Recognition of a helix-turn-helix protein by an antibody Fv

The target was a helix-turn-helix domain-containing protein from Gammaproteobacteria, and the sequence used may represent only one domain of it. The binder was an antibody Fv, made of a heavy-chain and a light-chain variable domain.

Target sequence: MELSGFLAAMREREELSLRGLKERAADLDHAYIYRLEKGDRTSPSVDVRQKLAQALRLSEREAQVLELLAEQSVDDALYRLMLTDLRTPWEDMRDAARLSFRGERPTTEEAWMKRIQMIQDL

Starting Fv: VH: EVQLVESGGGLVQPGGSLRLSCAASGFTFKNYSMNWVRQAPGKGLEWVSWIPSFIDAKYYADSVKGRFTISRDNAKNSLSLQMNSLRDEDTAVYYCARGEGKSFNGGMAVWGQGTTVTVSS VL: DIQMTQSPSSVSASVGDRVTITCRASQGINNYLAWYQQKPGKAPKFLIYAASKLDSGVPSRFSGSGSGTDFTLTISSLQPEDFATYYCLQDSYRLRTFGGGTKVEIK

Modelled complex:
Amino acid sequence: MELSGFLAAMREREELSLRGLKERAADLDHAYIYRLEKGDRTSPSVDVRQKLAQALRLSEREAQVLELLAEQSVDDALYRLMLTDLRTPWEDMRDAARLSFRGERPTTEEAWMKRIQMIQDL
Amino acid sequence: EVQLVESGGGLVQPGGSLRLSCAASGFTFKNYSMNWVRQAPGKGLEWVSWIPSFIDAKYYADSVKGRFTISRDNAKNSLSLQMNSLRDEDTAVYYCARGEGKSFNGGMAVWGQGTTVTVSS
Amino acid sequence: DIQMTQSPSSVSASVGDRVTITCRASQGINNYLAWYQQKPGKAPKFLIYAASKLDSGVPSRFSGSGSGTDFTLTISSLQPEDFATYYCLQDSYRLRTFGGGTKVEIK
């Protein structure tokens, strides 16, 4: 999952056009948001991320995912766990995403849950 | 008016197949996670499967994994459950249930009336 | 998987009684617990979400409490329409689990 894909999915969920998104947060530049959703621009400022979270009506977990995606991409299976497993503390999800691996990174939810359990046991 | 209407239940022999459908109306179907929940005669509620609204994922109870397939058609406002390799223990009323709002974790606020599946030799 | 242990399995009570139903999760689920009421031949009715928040139109005699692993549904003064079976549901992660149910009967 990339920041671009996340922003596009959240805007679609809200049933907003780019113009409709600008209307919810009048100082968001819709041309800039379009470039973010296309992946032509990356690393939006803290101010832009806060405005996006408010205009897209993100939950607390979704806002945490936005902050992480502004730094790095996330494996699709881990991304699904971040959104569907709210019993797992955000810190453990974030730390799992930031880990360096000697071997192949996990590609399934089950494999990621195992890695998260290992982090929690430390 | 928000409505969910299940169909496709019936009598089937063990090892057989059925396809359940749920017709949704009165809300923006694509924005909601959808669930199947079943209840065997005289027994409690059992969650069967769900499909999120905005991520590409499908989840199943262990009791049905590999035999049942959940799917949705957002253009037709319909949810489906393909049930293969049916067993006696799959006999139940099957409910379609809508998740709460845009959250995956707010319970199931809207339910259909159910459709009955009977697996008997 | 998370197991949900609901107790008691049944309770006999009179109109006006205070009824308490409990659910226990096999591991922590924060507050991702819902309560349902079901009458014979009917679909379940949504009562409570997020452990303690009443759904719109649910009478204030219903209340929910708890977090982590131990949860309670309380009916402060039982009414004739409250005789039903009650279920808890956890939806804290990708798999969901109902409790076994509690039948509230006329004494």

Residues are numbered sequentially along each chain shown, not by an antibody convention. All structures were predicted, and all changes in binding were computed from them rather than measured.

The site comprised three regions of the target. The first was a helix end and adjoining loop bearing Met10, Arg13, Glu14 and Glu15. The second ran from helical Tyr79, Arg80, Leu83 and Thr84 into a loop formed by Asp85, Leu86 and Arg87. The third was an acidic pair, Glu109 and Glu110, on a later helix. In the starting design the heavy chain covered the first region and shared the other two with the light chain. Each mutant was made from the best design so far and compared with it.

1. Heavy-chain Asn31→Leu sent computed binding sharply down. The asparagine, in CDR-H1, had formed a hydrogen bond to target Glu15, whereas the mutant could not be placed on the target with confidence. Leucine is bulkier and wholly nonpolar, so it may have fitted poorly against this charged edge of the site. The starting design was retained.

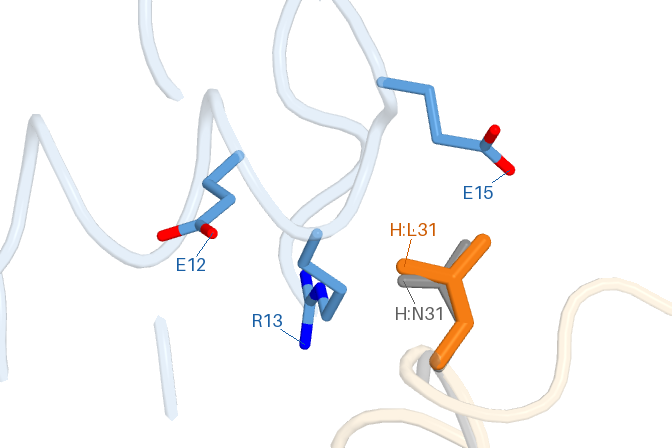
Heavy-chain Asn31→Leu is overlaid on the earlier design's pose near target Glu12, Arg13 and Glu15, with the old side chain gray, the new one orange and target residues blue. Throughout, dashed lines are the polar contacts of just the one model drawn; the text follows the consensus of the predictions, so the two can differ.

2. Heavy-chain Phe54→Asp was predicted to impair binding severely. From CDR-H2, the phenyl ring had rested against target Met10, Arg13 and Leu83, bridging the first two regions of the site. No reliable pose emerged with aspartate. Methionine, leucine and the hydrocarbon stem of arginine offer a surface well suited to an aromatic ring, and a short, strongly hydrated carboxylate was probably a poor substitute.

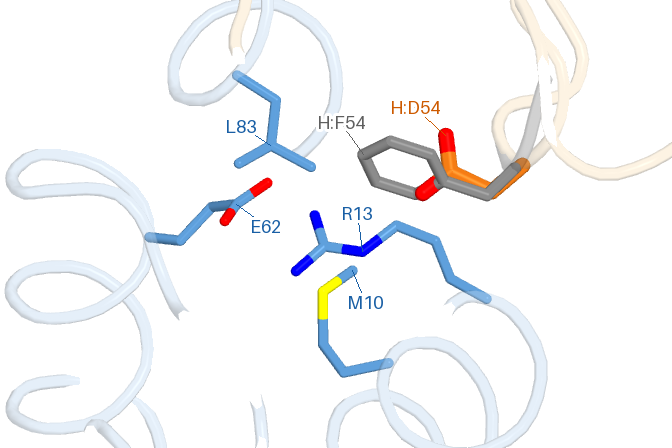
Heavy-chain Phe54→Asp is shown with target Met10, Arg13, Glu62 and Leu83.

3. With heavy-chain Asn105→Gly, computed binding fell steeply. This CDR-H3 asparagine had lain against target Leu86, and without it the arrangement of the complex became uncertain. Glycine removes the side chain and also frees the backbone, so either lost packing or a more mobile loop could have been responsible.

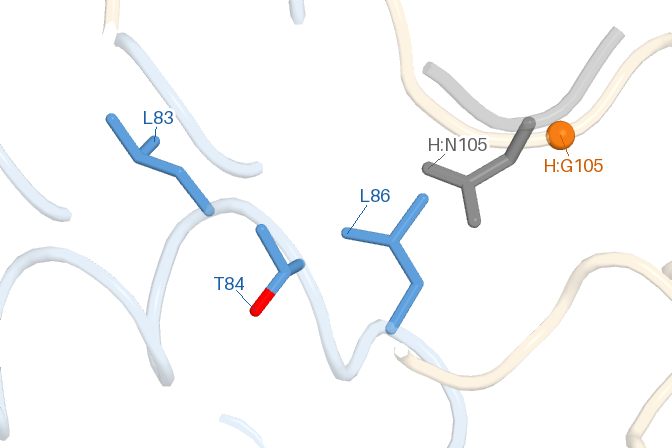
Heavy-chain Asn105→Gly appears beside target Leu83, Thr84 and Leu86.

4. The neighbouring edit, heavy-chain Phe104→Ile, also lowered computed binding greatly. The CDR-H3 ring had covered target Leu83 and Thr84 at the end of their helix, and the isoleucine mutant had no dependable binding geometry. Hydrophobicity alone therefore seemed insufficient here. A smaller side chain that branches close to the backbone may lack the reach and flat face of phenylalanine.

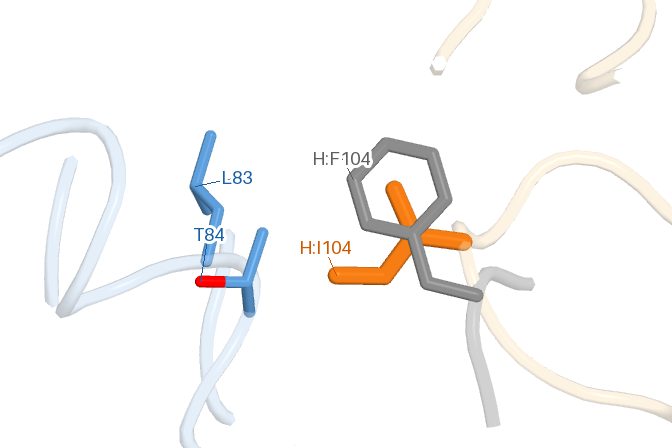
Heavy-chain Phe104→Ile is drawn with target Leu83 and Thr84.

5. Heavy-chain Tyr59→Asp + light-chain Tyr32→Ile was predicted to impair binding heavily. Heavy-chain Tyr59, in CDR-H2, had packed against target Glu109 and hydrogen-bonded to it, while light-chain Tyr32, in CDR-L1, had contacted target Leu86. The mutant's own contacts could not be assigned reliably. Aspartate might have repelled the glutamate, and isoleucine might have covered the leucine less well, but the two effects could not be separated. The starting design remained the best so far.

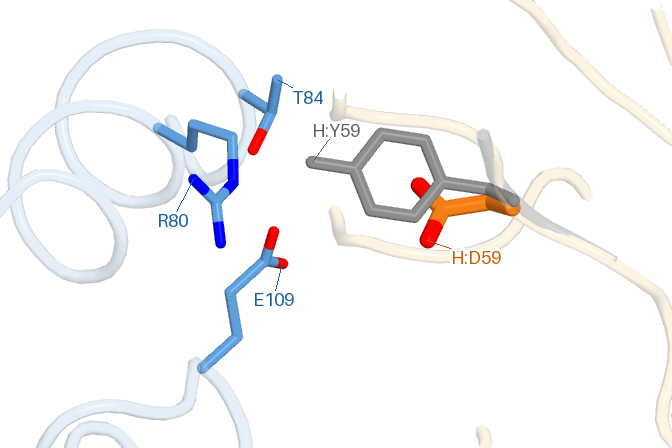
Heavy-chain Tyr59→Asp is superimposed on the earlier design's pose, with target Arg80, Thr84 and Glu109.

6. Computed binding went up with heavy-chain Asn31→Thr. The hydrogen bond from asparagine to target Glu15 gave way to packing of threonine against target Arg13 and Glu15. Elsewhere, light-chain Arg94 lost its contact with target Met113. The original hydrogen bond was evidently dispensable, so its loss alone was unlikely to explain the leucine mutant. A compact, partly polar side chain seemed to fit between the charged residues where a larger nonpolar one did not. This mutant became the best design so far.

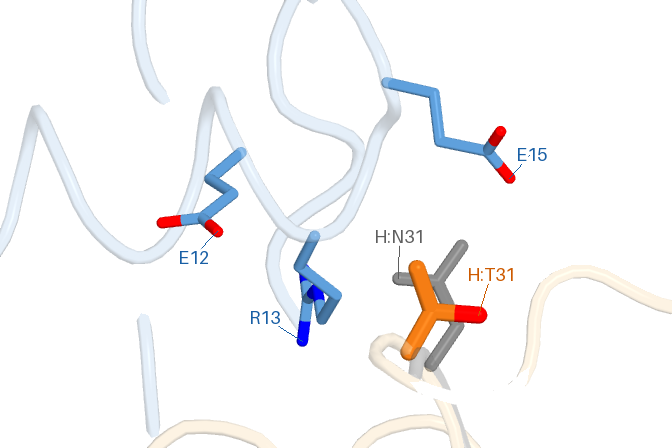
Heavy-chain Asn31→Thr is shown near target Glu12, Arg13 and Glu15.

7. Heavy-chain Asp56→Gly brought a large drop in computed binding. Aspartate and glycine alike only grazed target Arg80, so the direct contacts of this CDR-H2 position did not explain the result. In CDR-H3, however, heavy-chain Lys102 lost its salt bridge to target Glu14, and heavy-chain Phe104 lost its packing against target Thr84. The glycine may have altered its own loop enough to shift how the Fv sat on the target. The aspartate was kept.

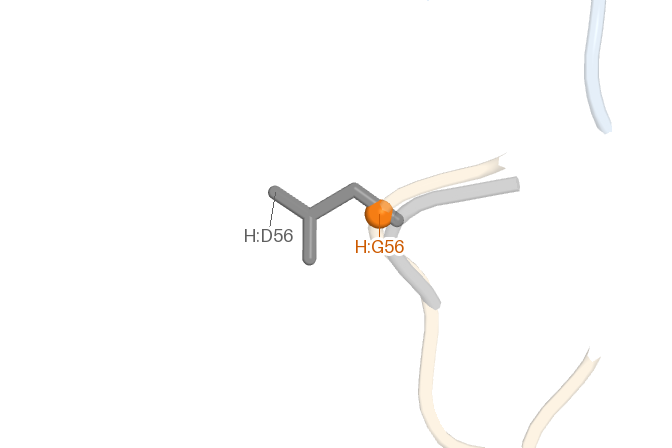
Heavy-chain Asp56→Gly is shown with no target residue near enough to be drawn.

8. Heavy-chain Gly106→Asn was predicted to improve binding. Neither residue made a persistent contact with the target from this CDR-H3 position, and light-chain Arg94 even gave up a backbone hydrogen bond to target Thr84 and its packing against target Glu109. The contacts thus did not account for the gain. One possibility was that replacing glycine restrained the loop that presented heavy-chain Phe104 and Asn105. The edit was carried forward alongside heavy-chain Thr31.

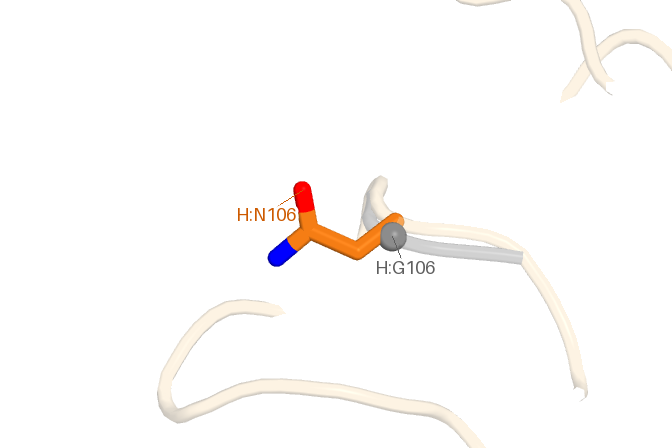
Heavy-chain Gly106→Asn appears alone, as no target residue lies close enough to include.

9. On making heavy-chain Thr28→Arg, computed binding went far down. The CDR-H1 threonine had both hydrogen-bonded to target Glu15 and packed against it. Arginine kept the packing and replaced the hydrogen bond with a salt bridge. An exposed ion pair must pay for displacing water and for immobilizing a long side chain, and here it may have been worth less than the short hydrogen bond it displaced. The edit was dropped.

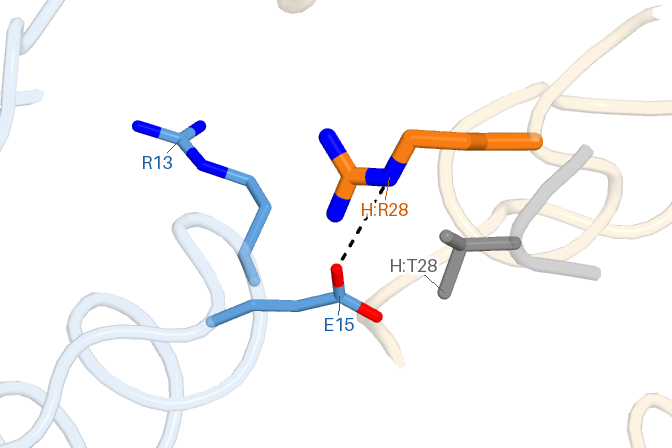
Heavy-chain Thr28→Arg is drawn beside target Arg13 and Glu15.

10. Light-chain Arg94→Met lowered computed binding. From CDR-L3, the arginine had formed salt bridges with target Glu109 and Glu110. Methionine instead found nonpolar partners in target Leu81 and Met113. That packing apparently did not repay the loss of a positive charge facing adjacent carboxylates, and the arginine stayed.

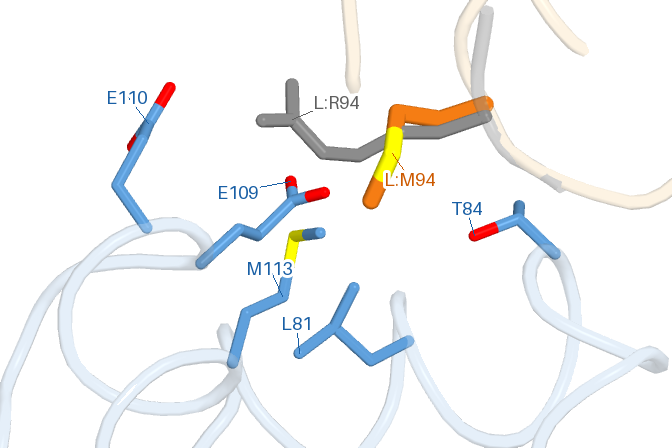
Light-chain Arg94→Met is shown among target Leu81, Thr84, Glu109, Glu110 and Met113.

11. A severe loss of binding was predicted for heavy-chain Ile55→Thr. In the best design so far, this CDR-H2 isoleucine lay against target Arg80 and Leu83, but with threonine no trustworthy pose was obtained. Threonine keeps the branching of isoleucine while being shorter and carrying a hydroxyl group. The position therefore seemed to need nonpolar bulk to cover this face of the target helix.

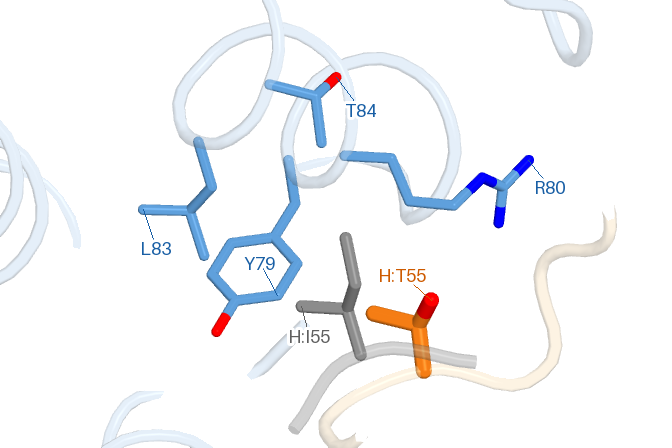
Heavy-chain Ile55→Thr appears with target Tyr79, Arg80, Leu83 and Thr84.

12. Light-chain Ser92→Lys cut computed binding sharply. The CDR-L3 serine had made backbone-to-backbone hydrogen bonds with target Leu86 and Arg87 and had also packed against that arginine. The placement of the mutant was uncertain. Backbone pairing requires the chains to approach closely, so a long side chain may have been hard to accommodate, especially one bringing positive charge near target Arg87.

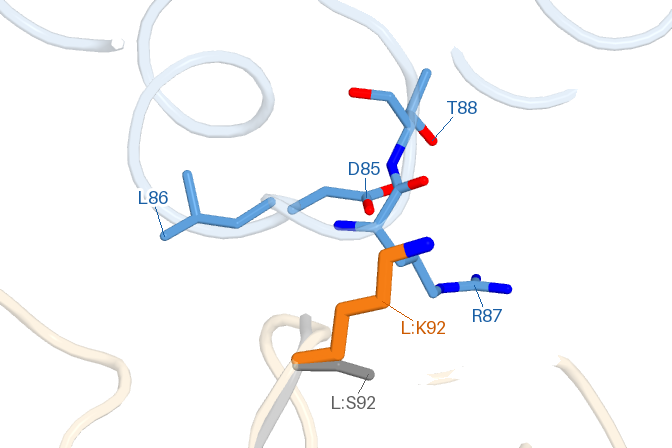
Light-chain Ser92→Lys is laid over the earlier design's pose, next to target Asp85, Leu86, Arg87 and Thr88.

13. Heavy-chain Thr31→Arg was predicted to impair binding greatly. Arginine gained a salt bridge to target Glu15 and still packed against it, but lacked the threonine's contact with target Arg13. Heavy-chain Thr28 meanwhile lost its hydrogen bond and packing with target Glu15, although light-chain Arg94 regained packing against target Glu109. The new arginine appeared to compete with its own CDR-H1 neighbour for the glutamate. As at heavy-chain position 28, matching the charge seemed to matter less than preserving a compact fit, and threonine was retained.

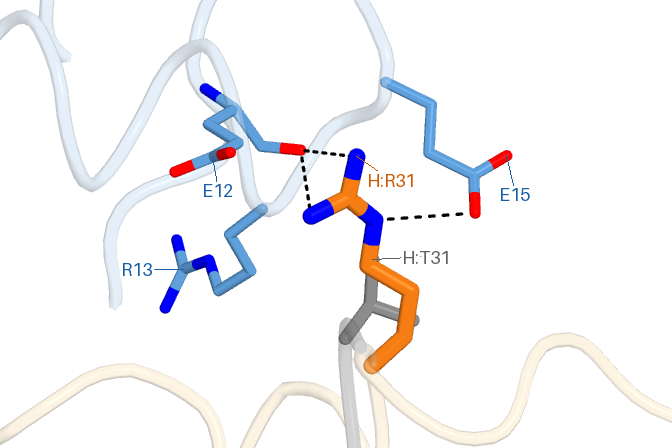
Heavy-chain Thr31→Arg is shown with target Glu12, Arg13 and Glu15.

14. Computed binding went down with heavy-chain Phe54→Trp + light-chain Ser92→Gln. Tryptophan kept the phenylalanine's contacts with target Met10 and Arg13 and also reached target Glu62 and Leu83. Glutamine packed against target Leu86 and Arg87, but kept the backbone hydrogen bond only to the leucine. Light-chain Asn30 lost its hydrogen bond to the backbone of target Leu86, while light-chain Arg94 gained packing and a backbone hydrogen bond with target Thr84. Disturbed pairing along the target loop may have outweighed the added packing, but neither edit was tested alone, so neither could be assigned the loss. Both were discarded.

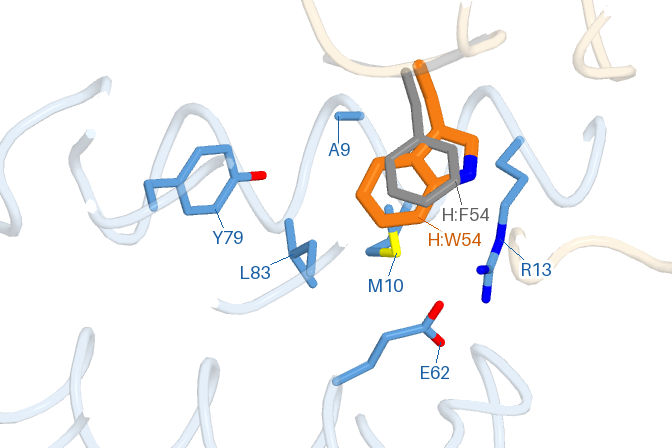
Heavy-chain Phe54→Trp is drawn among target Ala9, Met10, Arg13, Glu62, Tyr79 and Leu83.

15. Light-chain Asn30→Gly + light-chain Asp55→Gln raised computed binding. In CDR-L1, glycine gave up the asparagine's hydrogen bond to the backbone of target Leu86 and made no lasting contact in its place. The CDR-L2 position had no consistent contact with the target as either aspartate or glutamine. Light-chain Arg94 recovered its backbone hydrogen bond to target Thr84, and light-chain Ile2 ceased to pack against target Arg87. The light chain may have settled more favorably along the target loop, although the contacts gave no clear explanation and neither edit could be credited separately. Both were carried into the new best design so far.

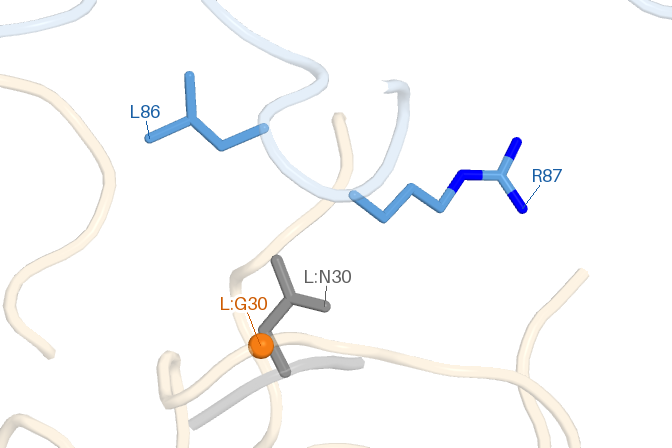
Light-chain Asn30→Gly is shown near target Leu86 and Arg87.

16. Heavy-chain Asn105→Tyr + light-chain Gly30→Asn drove computed binding steeply down. Tyrosine packed against target Leu86, as asparagine had, while the restored light-chain asparagine merely brushed target Leu86 and Arg87. Other CDR-H3 contacts changed more. Heavy-chain Lys102 moved its salt bridge from target Glu15 to Glu14 and lost a hydrogen bond to the backbone of target Arg13, and heavy-chain Ser103 lost its hydrogen bond to target Glu62. The bulky ring may have displaced this loop, though the light-chain reversion could also have contributed. Neither edit was kept.

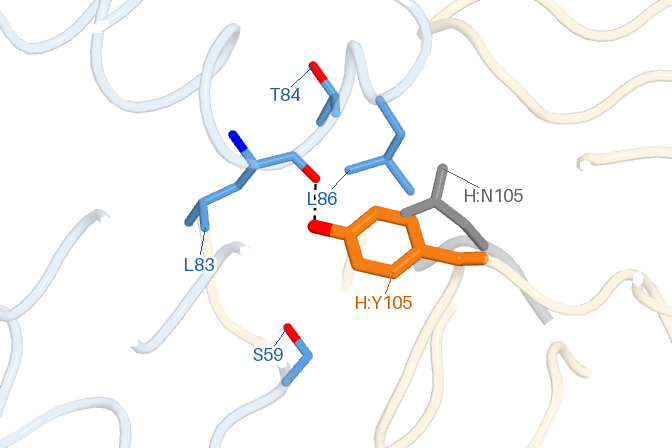
Heavy-chain Asn105→Tyr appears with target Ser59, Leu83, Thr84 and Leu86.

17. Light-chain Ser92→Arg was predicted to impair binding strongly. Arginine retained the backbone pairing with target Leu86, packed against that residue and made a further hydrogen bond to its backbone. Light-chain Arg94 also gained packing against target Leu81 and Thr84. Target Arg87, however, lost its backbone hydrogen bond with the edited residue and its hydrogen bond with light-chain Gln27. Together with the lysine and glutamine mutants, this suggested that long side chains here loosened the hold on target Arg87, whatever they added nearby. The serine was retained.

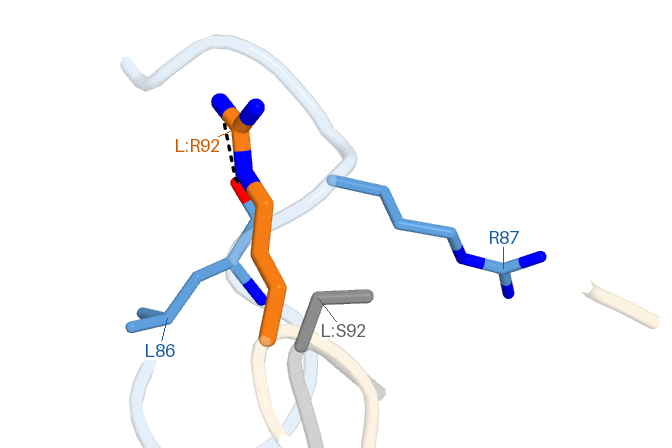
Light-chain Ser92→Arg is drawn beside target Leu86 and Arg87.

The best design overall was mutant 15, which carried heavy-chain Asn31→Thr + heavy-chain Gly106→Asn + light-chain Asn30→Gly + light-chain Asp55→Gln. Its computed binding was far better than that of the starting design, and its interface was predicted with confidence.

Final Fv: VH: EVQLVESGGGLVQPGGSLRLSCAASGFTFKTYSMNWVRQAPGKGLEWVSWIPSFIDAKYYADSVKGRFTISRDNAKNSLSLQMNSLRDEDTAVYYCARGEGKSFNNGMAVWGQGTTVTVSS VL: DIQMTQSPSSVSASVGDRVTITCRASQGIGNYLAWYQQKPGKAPKFLIYAASKLQSGVPSRFSGSGSGTDFTLTISSLQPEDFATYYCLQDSYRLRTFGGGTKVEIK

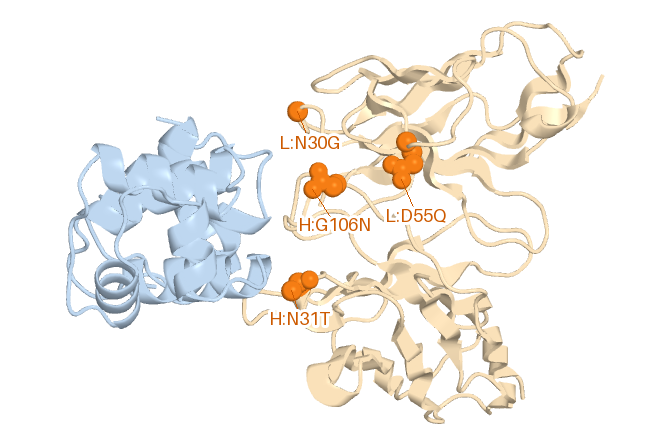
The whole final complex is shown with the target pale blue, the Fv pale orange and the side chains that differ from the start as orange spheres.

Against this target, the predictions favored an aromatic and aliphatic centre, with heavy-chain Phe54 on target Met10 and Arg13, heavy-chain Ile55 on target Tyr79 and Arg80, and heavy-chain Phe104 on target Leu83 and Thr84. Smaller or more polar replacements fared badly. Near target Glu15, they favored compact threonines at heavy-chain positions 28 and 31. Positive charge was better placed at light-chain position 94, where arginine faced target Glu109 and Glu110. Heavy-chain Tyr59 and Lys65 also engaged that acidic pair, although their individual contributions were not isolated.

Along target Leu86 and Arg87, the predictions favored a small serine at light-chain position 92, compatible with close backbone pairing, and an asparagine at heavy-chain position 105. At the margins of the interface, they preferred aspartate at heavy-chain position 56 and asparagine at heavy-chain position 106 over glycine, and favored light-chain Gly30 and Gln55 as a pair. The changes to avoid, by the same predictions, were thinning the nonpolar centre, putting long side chains at light-chain position 92, and reaching for target Glu15 with arginine at the expense of a close existing fit.